Designing a minibinder against Protein YceI

Target, Protein YceI: MRKLFLLFLLSAGSVLTYAQTWKNDKAHSQLKFDVTHLGVSTVSGAFTDFDATITATKPDFSDAKFELTAKTASINTGVEKRNDHLKSADFFDAAANPELTFKSTGLKIIAKDKFQLTGDLTMHGVTKPVTLELWYRGTITNQMSKKPVAGFRATGTVKRADFGIGPKFQPPMISEEVLIIADGEFGPQ

Starting binder: SEEELFEKFIKVLEKLAEKMKKEGATPEEIRERLEEYGELYMDMRPIKDNEEVWKKIEKEIDKIIKS

Co-folded model of the target and the binder:
């Protein structure tokens, strides 16, 4: 009786909830940032080489966990000399810090398809908790592949001084606040 | 305007130099830092990298160092 009860408990406790892994489509994904220069213009850049994953068990993504890794050296602002400077020890120091990472720590529903996403952002060898607004844009069927495509957009502001990025260049030369924009299409693995 | 933007930039240099002087920086250290800002100013704007703009920046740096 005890062994049958234990086996039944193990059997019930062994009902597996499978997490679905979603991988970003690199052709339809962007990791961008904006800063303000002298208070009058926006200077934009992107990390062009990154991977992002979502793991979730629910179709509404309310239990989702987010991870992202970007190659620091993939930074692109449209001006080669500026890209080189951003990769230098003055800013990101890509030689010493080849990767930028994000790992979610929490997800809070704030409205239908809108979440507060919290996680640990690592840049320039410094890890800090950040809060992002996450928009689940919906899931559609790709008519060619017949596979689902989920759309997500995450936005938030960080302070570059928290990561020791560009301390030589004080506001208003370059704003302290940096707007982060991650936008992408995700497919099931 | 470009003129108003340049004036804002020069004020940034003046404040930076004042801070560096208070921190005990040498005139050579201050000049190097102000020139780094000058290079960034030219790189962050969609202006043609030209000798005339740089000459204006160097002239203003000379004034700031001597003040």
């Amino acid at each position: 009786m005890r062994k049958l009860f234990l086996l039944f408990l193990l059997s019930a406790g062994s009902v597996l909830t499978y997490a679905q892994t979603w991988k970003n489509d690199k052709a339809h994904s962007q990791l961008k940032f904006d800063v303000t220069h002298l208070g009058v213009s926006t200077v934009s850049g992107a990390f062009t080489d990154f991977d992002a994953t979502i793991t979730a068990t629910k179709p509404d993504f309310s239990d989702a966990k987010f991870e992202l890794t970007a190659k620091t050296a993939s930074i692109n602002t449209g001006v080669e000399k500026r890209n080189d400077h951003l990769k230098s020890a003055d800013f990101f120091d890509a030689a010493a810090n080849p990767e930028l990472t994000f790992k979610s720590t929490g997800l809070k529903i704030i409205a239908k398809d809108k979440f507060q996403l919290t996680g640990d952002l690592t840049m320039h060898g410094v890890t800090k908790p950040v809060t992002l607004e996450l928009w689940y844009r919906g899931t559609i069927t790709n008519q060619m592949s017949k596979k689902p495509v989920a759309g997500f957009r995450a936005t938030g502001t960080v302070k570059r001084a928290d990561f020791g990025i560009g301390p030589k260049f004080q506001p208003p030369m370059i704003s302290e606040e940096v707007l982060i924009i991650a936008d992408g299409e995700f497919g099931p693995q | 305007s470009e003129e108003e933007l340049f004036e804002k930039f020069i004020k940034v240099l003046e404040k930076l130099a004042e801070k560096m002087k208070k921190e005990g920086a040498t005139p050579e250290e201050i000049r190097e830092r102000l020139e780094e800002y000058g290079e960034l100013y030219m790189d962050m704007r969609p202006i043609k990298d030209n000798e005339e703009v740089w000459k204006k920046i160097e002239k203003e740096i000379d004034k700031i160092i001597k003040s």

All structures and binding effects here were computed, and none was measured experimentally.

Round 1. With R33K and Y41F, the binder's predicted affinity for the target fell. On the binder's second helix, Arg33 had rested against target Lys168, and Tyr41 against target Leu38. The swaps kept a positive charge and an aromatic ring, yet the variant could not be placed reliably on the target, leaving the cause unclear.

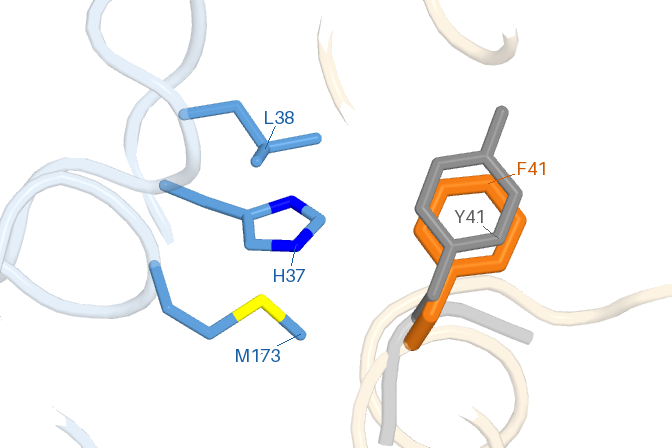
The Y41F swap near target His37, Leu38 and Met173, with the old side chain in gray, the new one in orange and target residues in blue. Each close-up shows one of several predicted models, with close polar atoms joined by dashes; the text follows the consensus of the predictions, so the two can differ.

Round 2. When K8F and E36F were applied, predicted binding went down sharply. Binder Lys8, on the first helix, had only grazed target Leu38 and Val40, whereas Glu36, on the second, had formed a salt bridge with target Lys168 and packed against Phe169. No dependable complex emerged. Phenylalanine cannot form a salt bridge, a plausible cost, though either swap could have been responsible.

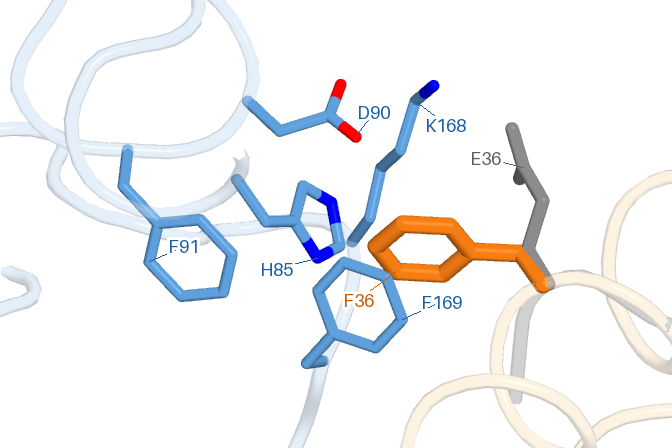
E36F, laid onto the earlier design's pose, near target Asp90, Lys168 and Phe169.

Round 3. The pair D43V and E58L was predicted to enhance affinity, and the variant became the running best. Binder Asp43, on the second helix, had packed against target Lys81 and shared a backbone hydrogen bond with Arg82. Valine kept both contacts and added packing against Arg82, perhaps because a small nonpolar group suits the hydrocarbon stems of these basic residues. Binder position 58, on the third helix, had no lasting target contact either way, but its contribution could not be separated.

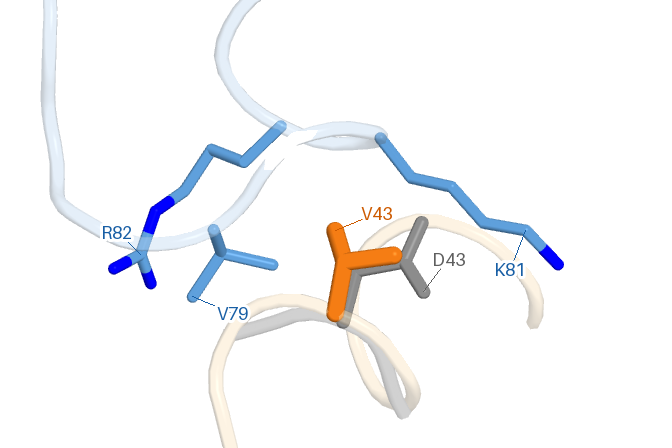
D43V beside target Val79, Lys81 and Arg82.

Round 4. After K8E and F9I, the binder showed a large loss in predicted affinity relative to the running best. Phe9, on its first helix, had packed against target Met173. Isoleucine replaced that broad ring with a smaller, branched group, while glutamate reversed the charge at position 8. The model gave no trustworthy arrangement in which to tell these effects apart.

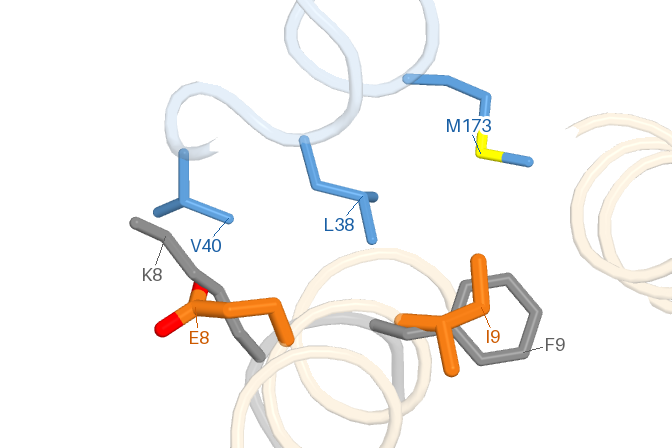
F9I and K8E near target Leu38, Val40 and Met173.

Round 5. According to the prediction, the variant with R33E and V43K bound far worse than the running best. Binder Arg33 had touched target Lys168, and binder Val43 had lain against target Lys81 and Arg82. The new contacts were uncertain, but a lysine beside those two positive residues may have been repelled.

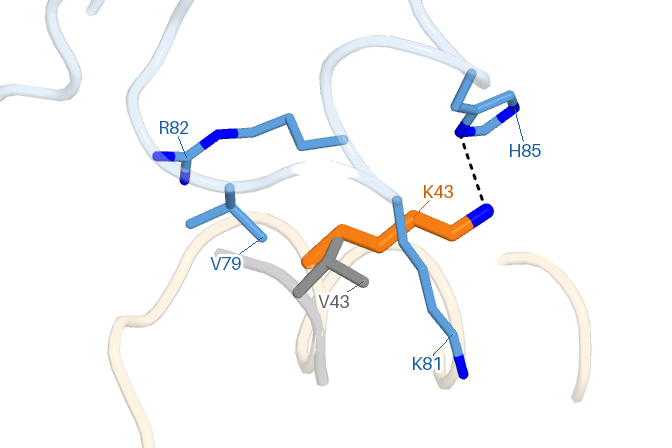
V43K near target Lys81, Arg82 and His85.

Round 6. Together, F9N and E36R pushed predicted binding steeply downward. Asparagine put a small polar group where the binder's ring had met target Met173, and arginine put a positive charge where glutamate had paired with target Lys168. Either mismatch might explain why the binder found no convincing position.

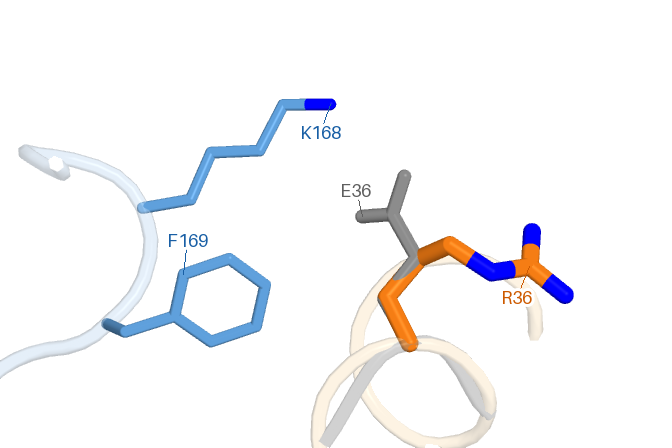
E36R, laid onto the earlier design's pose, beside target Lys168 and Phe169.

Round 7. With Y41W and R45K, computed affinity fell. The binder's larger Trp41 kept the packing against target Leu38 and also reached His37. In the binder's following loop, Arg45 had brushed target His37 and Ser41, but lysine made no persistent contact. The added packing did not yield a better design, and the contacts did not clearly show why.

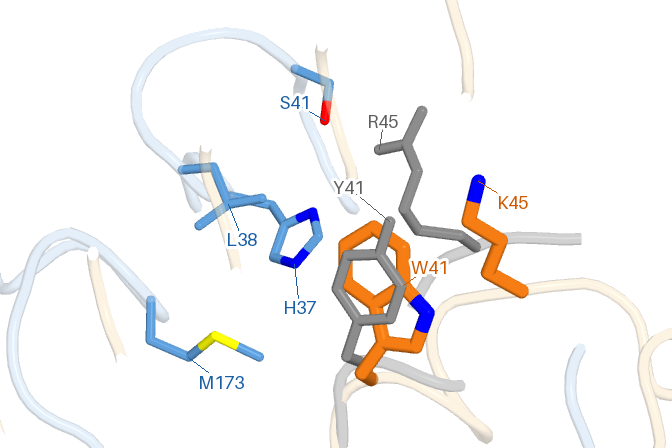
Y41W and R45K near target His37, Leu38 and Ser41.

Round 8. When Y37F and L40E were introduced, predicted binding dropped greatly. On the binder's second helix, Tyr37 had hydrogen-bonded to the backbone of target Lys168 and Gln170 while packing against Lys168, Phe169 and Met173. Binder Leu40 had nestled against target Phe169, Met173 and Ile174. The complex became uncertain, plausibly because one swap removed a hydrogen-bonding hydroxyl and the other brought a charge to a hydrophobic patch.

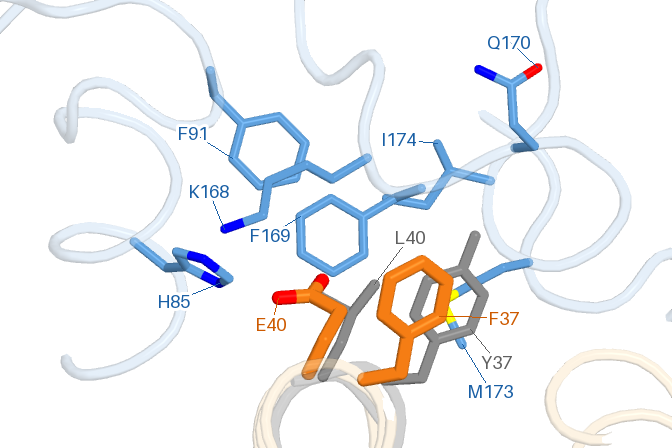
L40E and Y37F near target Lys168, Phe169, Gln170, Met173 and Ile174.

Round 9. The combination of R33M and I47P was roughly neutral for predicted affinity and was not carried forward. Binder Met33 packed against target Lys168 as arginine had, suggesting that this contact did not require a positive charge. Binder position 47, in a loop, had no regular contact with the target as either isoleucine or proline.

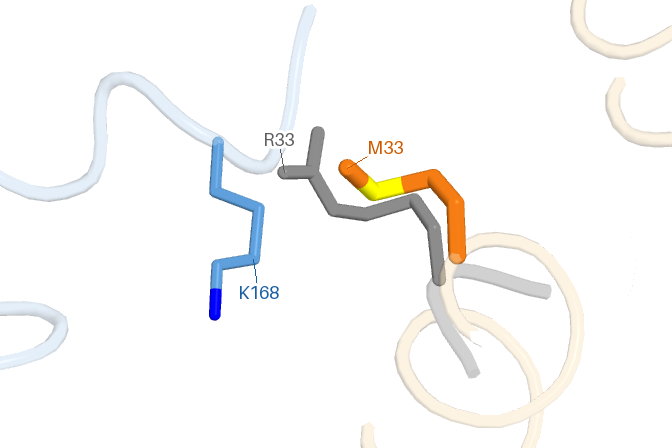
R33M beside target Lys168.

Round 10. After V12I and Y37F, the binder showed a large loss in expected affinity, and its placement was unreliable. Val12, on its first helix, had packed against target Pro172, where isoleucine added bulk. Phenylalanine again removed the hydroxyl of binder Tyr37. The repeated result pointed toward that group's hydrogen bonds, although Y37F was never tested alone.

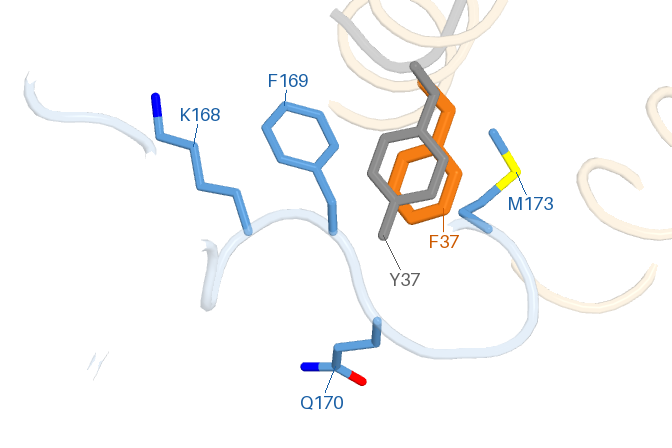
Y37F near target Lys168, Phe169, Gln170 and Met173.

Round 11. The variant with Y37H and Y41M was predicted to bind worse than the running best. Binder His37 kept the hydrogen bond to the backbone of target Lys168 and the packing against Phe169, but lost the bond to Gln170 and the packing against Lys168 and Met173. The shorter polar ring seemed only a partial substitute for tyrosine. Binder Met41 still met target Leu38. Elsewhere, binder Arg45 gained contact with target His37, and Glu36 stopped packing against target Lys168.

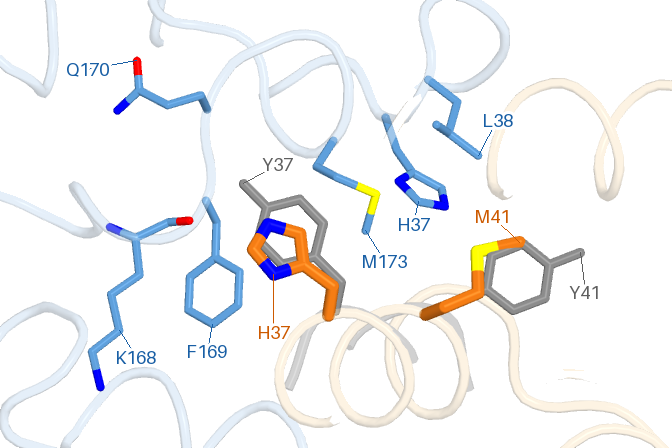
Y37H and Y41M near target Leu38, Lys168, Phe169, Gln170 and Met173.

Round 12. Together, K8R and N50E pushed predicted binding upward, giving a new running best. Where binder Lys8 had merely skimmed target Leu38 and Val40, arginine packed against Val40. Its long reach and flat, hydrogen-bonding tip may have suited this edge of the site. Binder position 50, on the third helix, held no stable target contact before or after, though N50E could have helped indirectly.

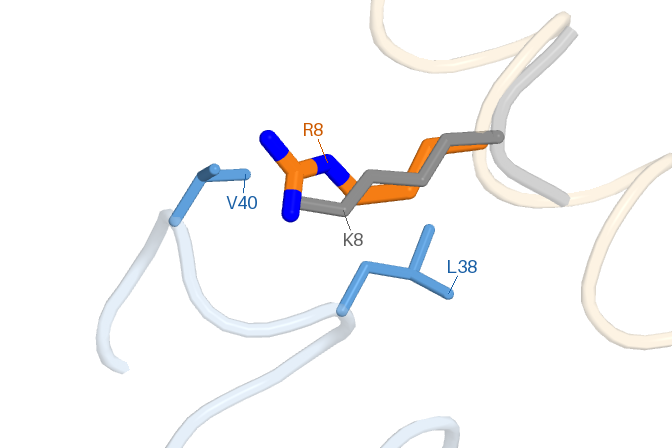
K8R beside target Leu38 and Val40.

Round 13. With F9L and E36D, modelled affinity fell. Binder Leu9 still packed against target Met173. Binder Asp36 kept the salt bridge to target Lys168 and the packing against Lys168 and Phe169, and it avoided glutamate's close approach to the like-charged target Asp90. The contacts therefore did not explain the decline, though both smaller side chains may have fitted less snugly.

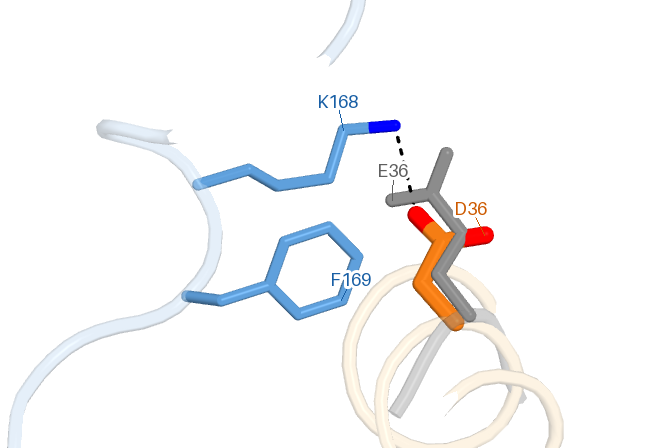
E36D beside target Lys168 and Phe169.

Round 14. When E36D and K56R were applied, predicted binding went down. Binder Asp36 retained the salt bridge and the contact with target Phe169, but this time no longer packed against Lys168. Binder position 56, on the third helix, made no sustained target contact with either residue. Two losses involving aspartate suggested that glutamate's extra length mattered more than relief from target Asp90.

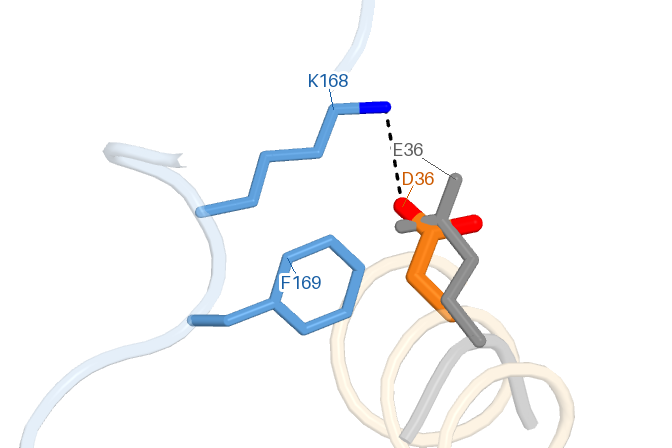
E36D near target Lys168 and Phe169.

Round 15. The pair L5V and E35K was predicted to enhance affinity, and this variant became the running best. On the binder's first helix, Leu5 had packed against target Leu38, whereas valine only grazed Leu38 and Val40. Binder position 35, on the second helix, had no consistent target contact in either form. Binder Arg45 gained packing against target His37, while Tyr41 lost its packing against target Leu38 and Met44 its backbone hydrogen bond with target Arg82. These shifts offered no clear explanation for the gain.

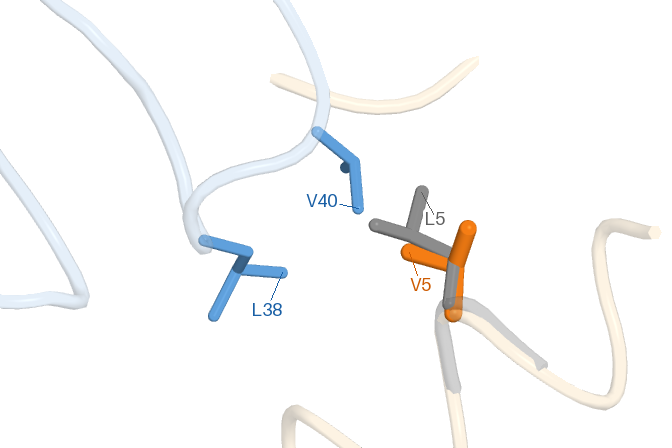
L5V beside target Leu38 and Val40.

Round 16. After V5R and K19S, the binder showed a loss in predicted affinity relative to the running best. Its Arg5 brushed target His37, Leu38, Val40 and Ser41 without packing firmly, and its Ser19, also on the first helix, gave up lysine's faint contact with target Gln170. The three changes at binder Tyr41, Met44 and Arg45 from round 15 were reversed, hinting that a long side chain at position 5 shifted how the binder sat.

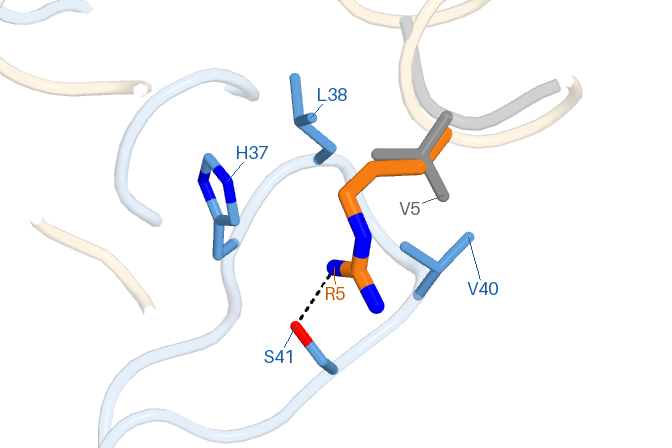
V5R near target His37, Leu38, Val40 and Ser41.

The best design overall came from round 15 and carried L5V, K8R, E35K, D43V, N50E and E58L. It was predicted to bind far better than the starting binder, with a confidently modelled interface.

Final binder: SEEEVFERFIKVLEKLAEKMKKEGATPEEIRERLKEYGELYMVMRPIKDEEEVWKKILKEIDKIIKS

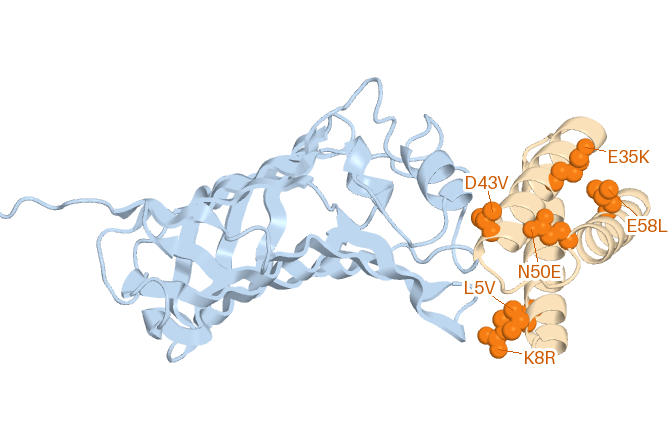
The final complex, with the target in pale blue, the binder in pale orange and side chains that differ from the start as orange spheres.

Because every swap came with a partner, preferences at single positions remain inferences. The predictions favor a hydrophobic center against the target loop from Lys168 to Ile174: binder Phe9 on Met173, Val12 on Pro172, and Leu40 on Phe169, Met173 and Ile174. Beside it, they favor binder Tyr37, whose ring packs while its hydroxyl can bond to the target backbone, and Glu36, an acid long enough to pack against target Lys168 as well as pair with it.

Around that center, the predictions favor binder Arg8, which in the final model packed against target Val40 and hydrogen-bonded to the backbone of Leu38, and a small nonpolar residue at binder position 43 against target Lys81 and Arg82. Binder Met44 filled the space by target His37, Val43 and Arg82, and binder Arg45 rested against His37. Valine suited binder position 5, position 33 tolerated methionine, and no variant replacing Tyr41 improved on the running best.

The predictions argue against smaller or polar residues at binder position 9, phenylalanine or glutamate at 8, loss of the tyrosine at 37, a charge at 40, lysine at 43, and shortening, neutralizing or reversing the acid at 36.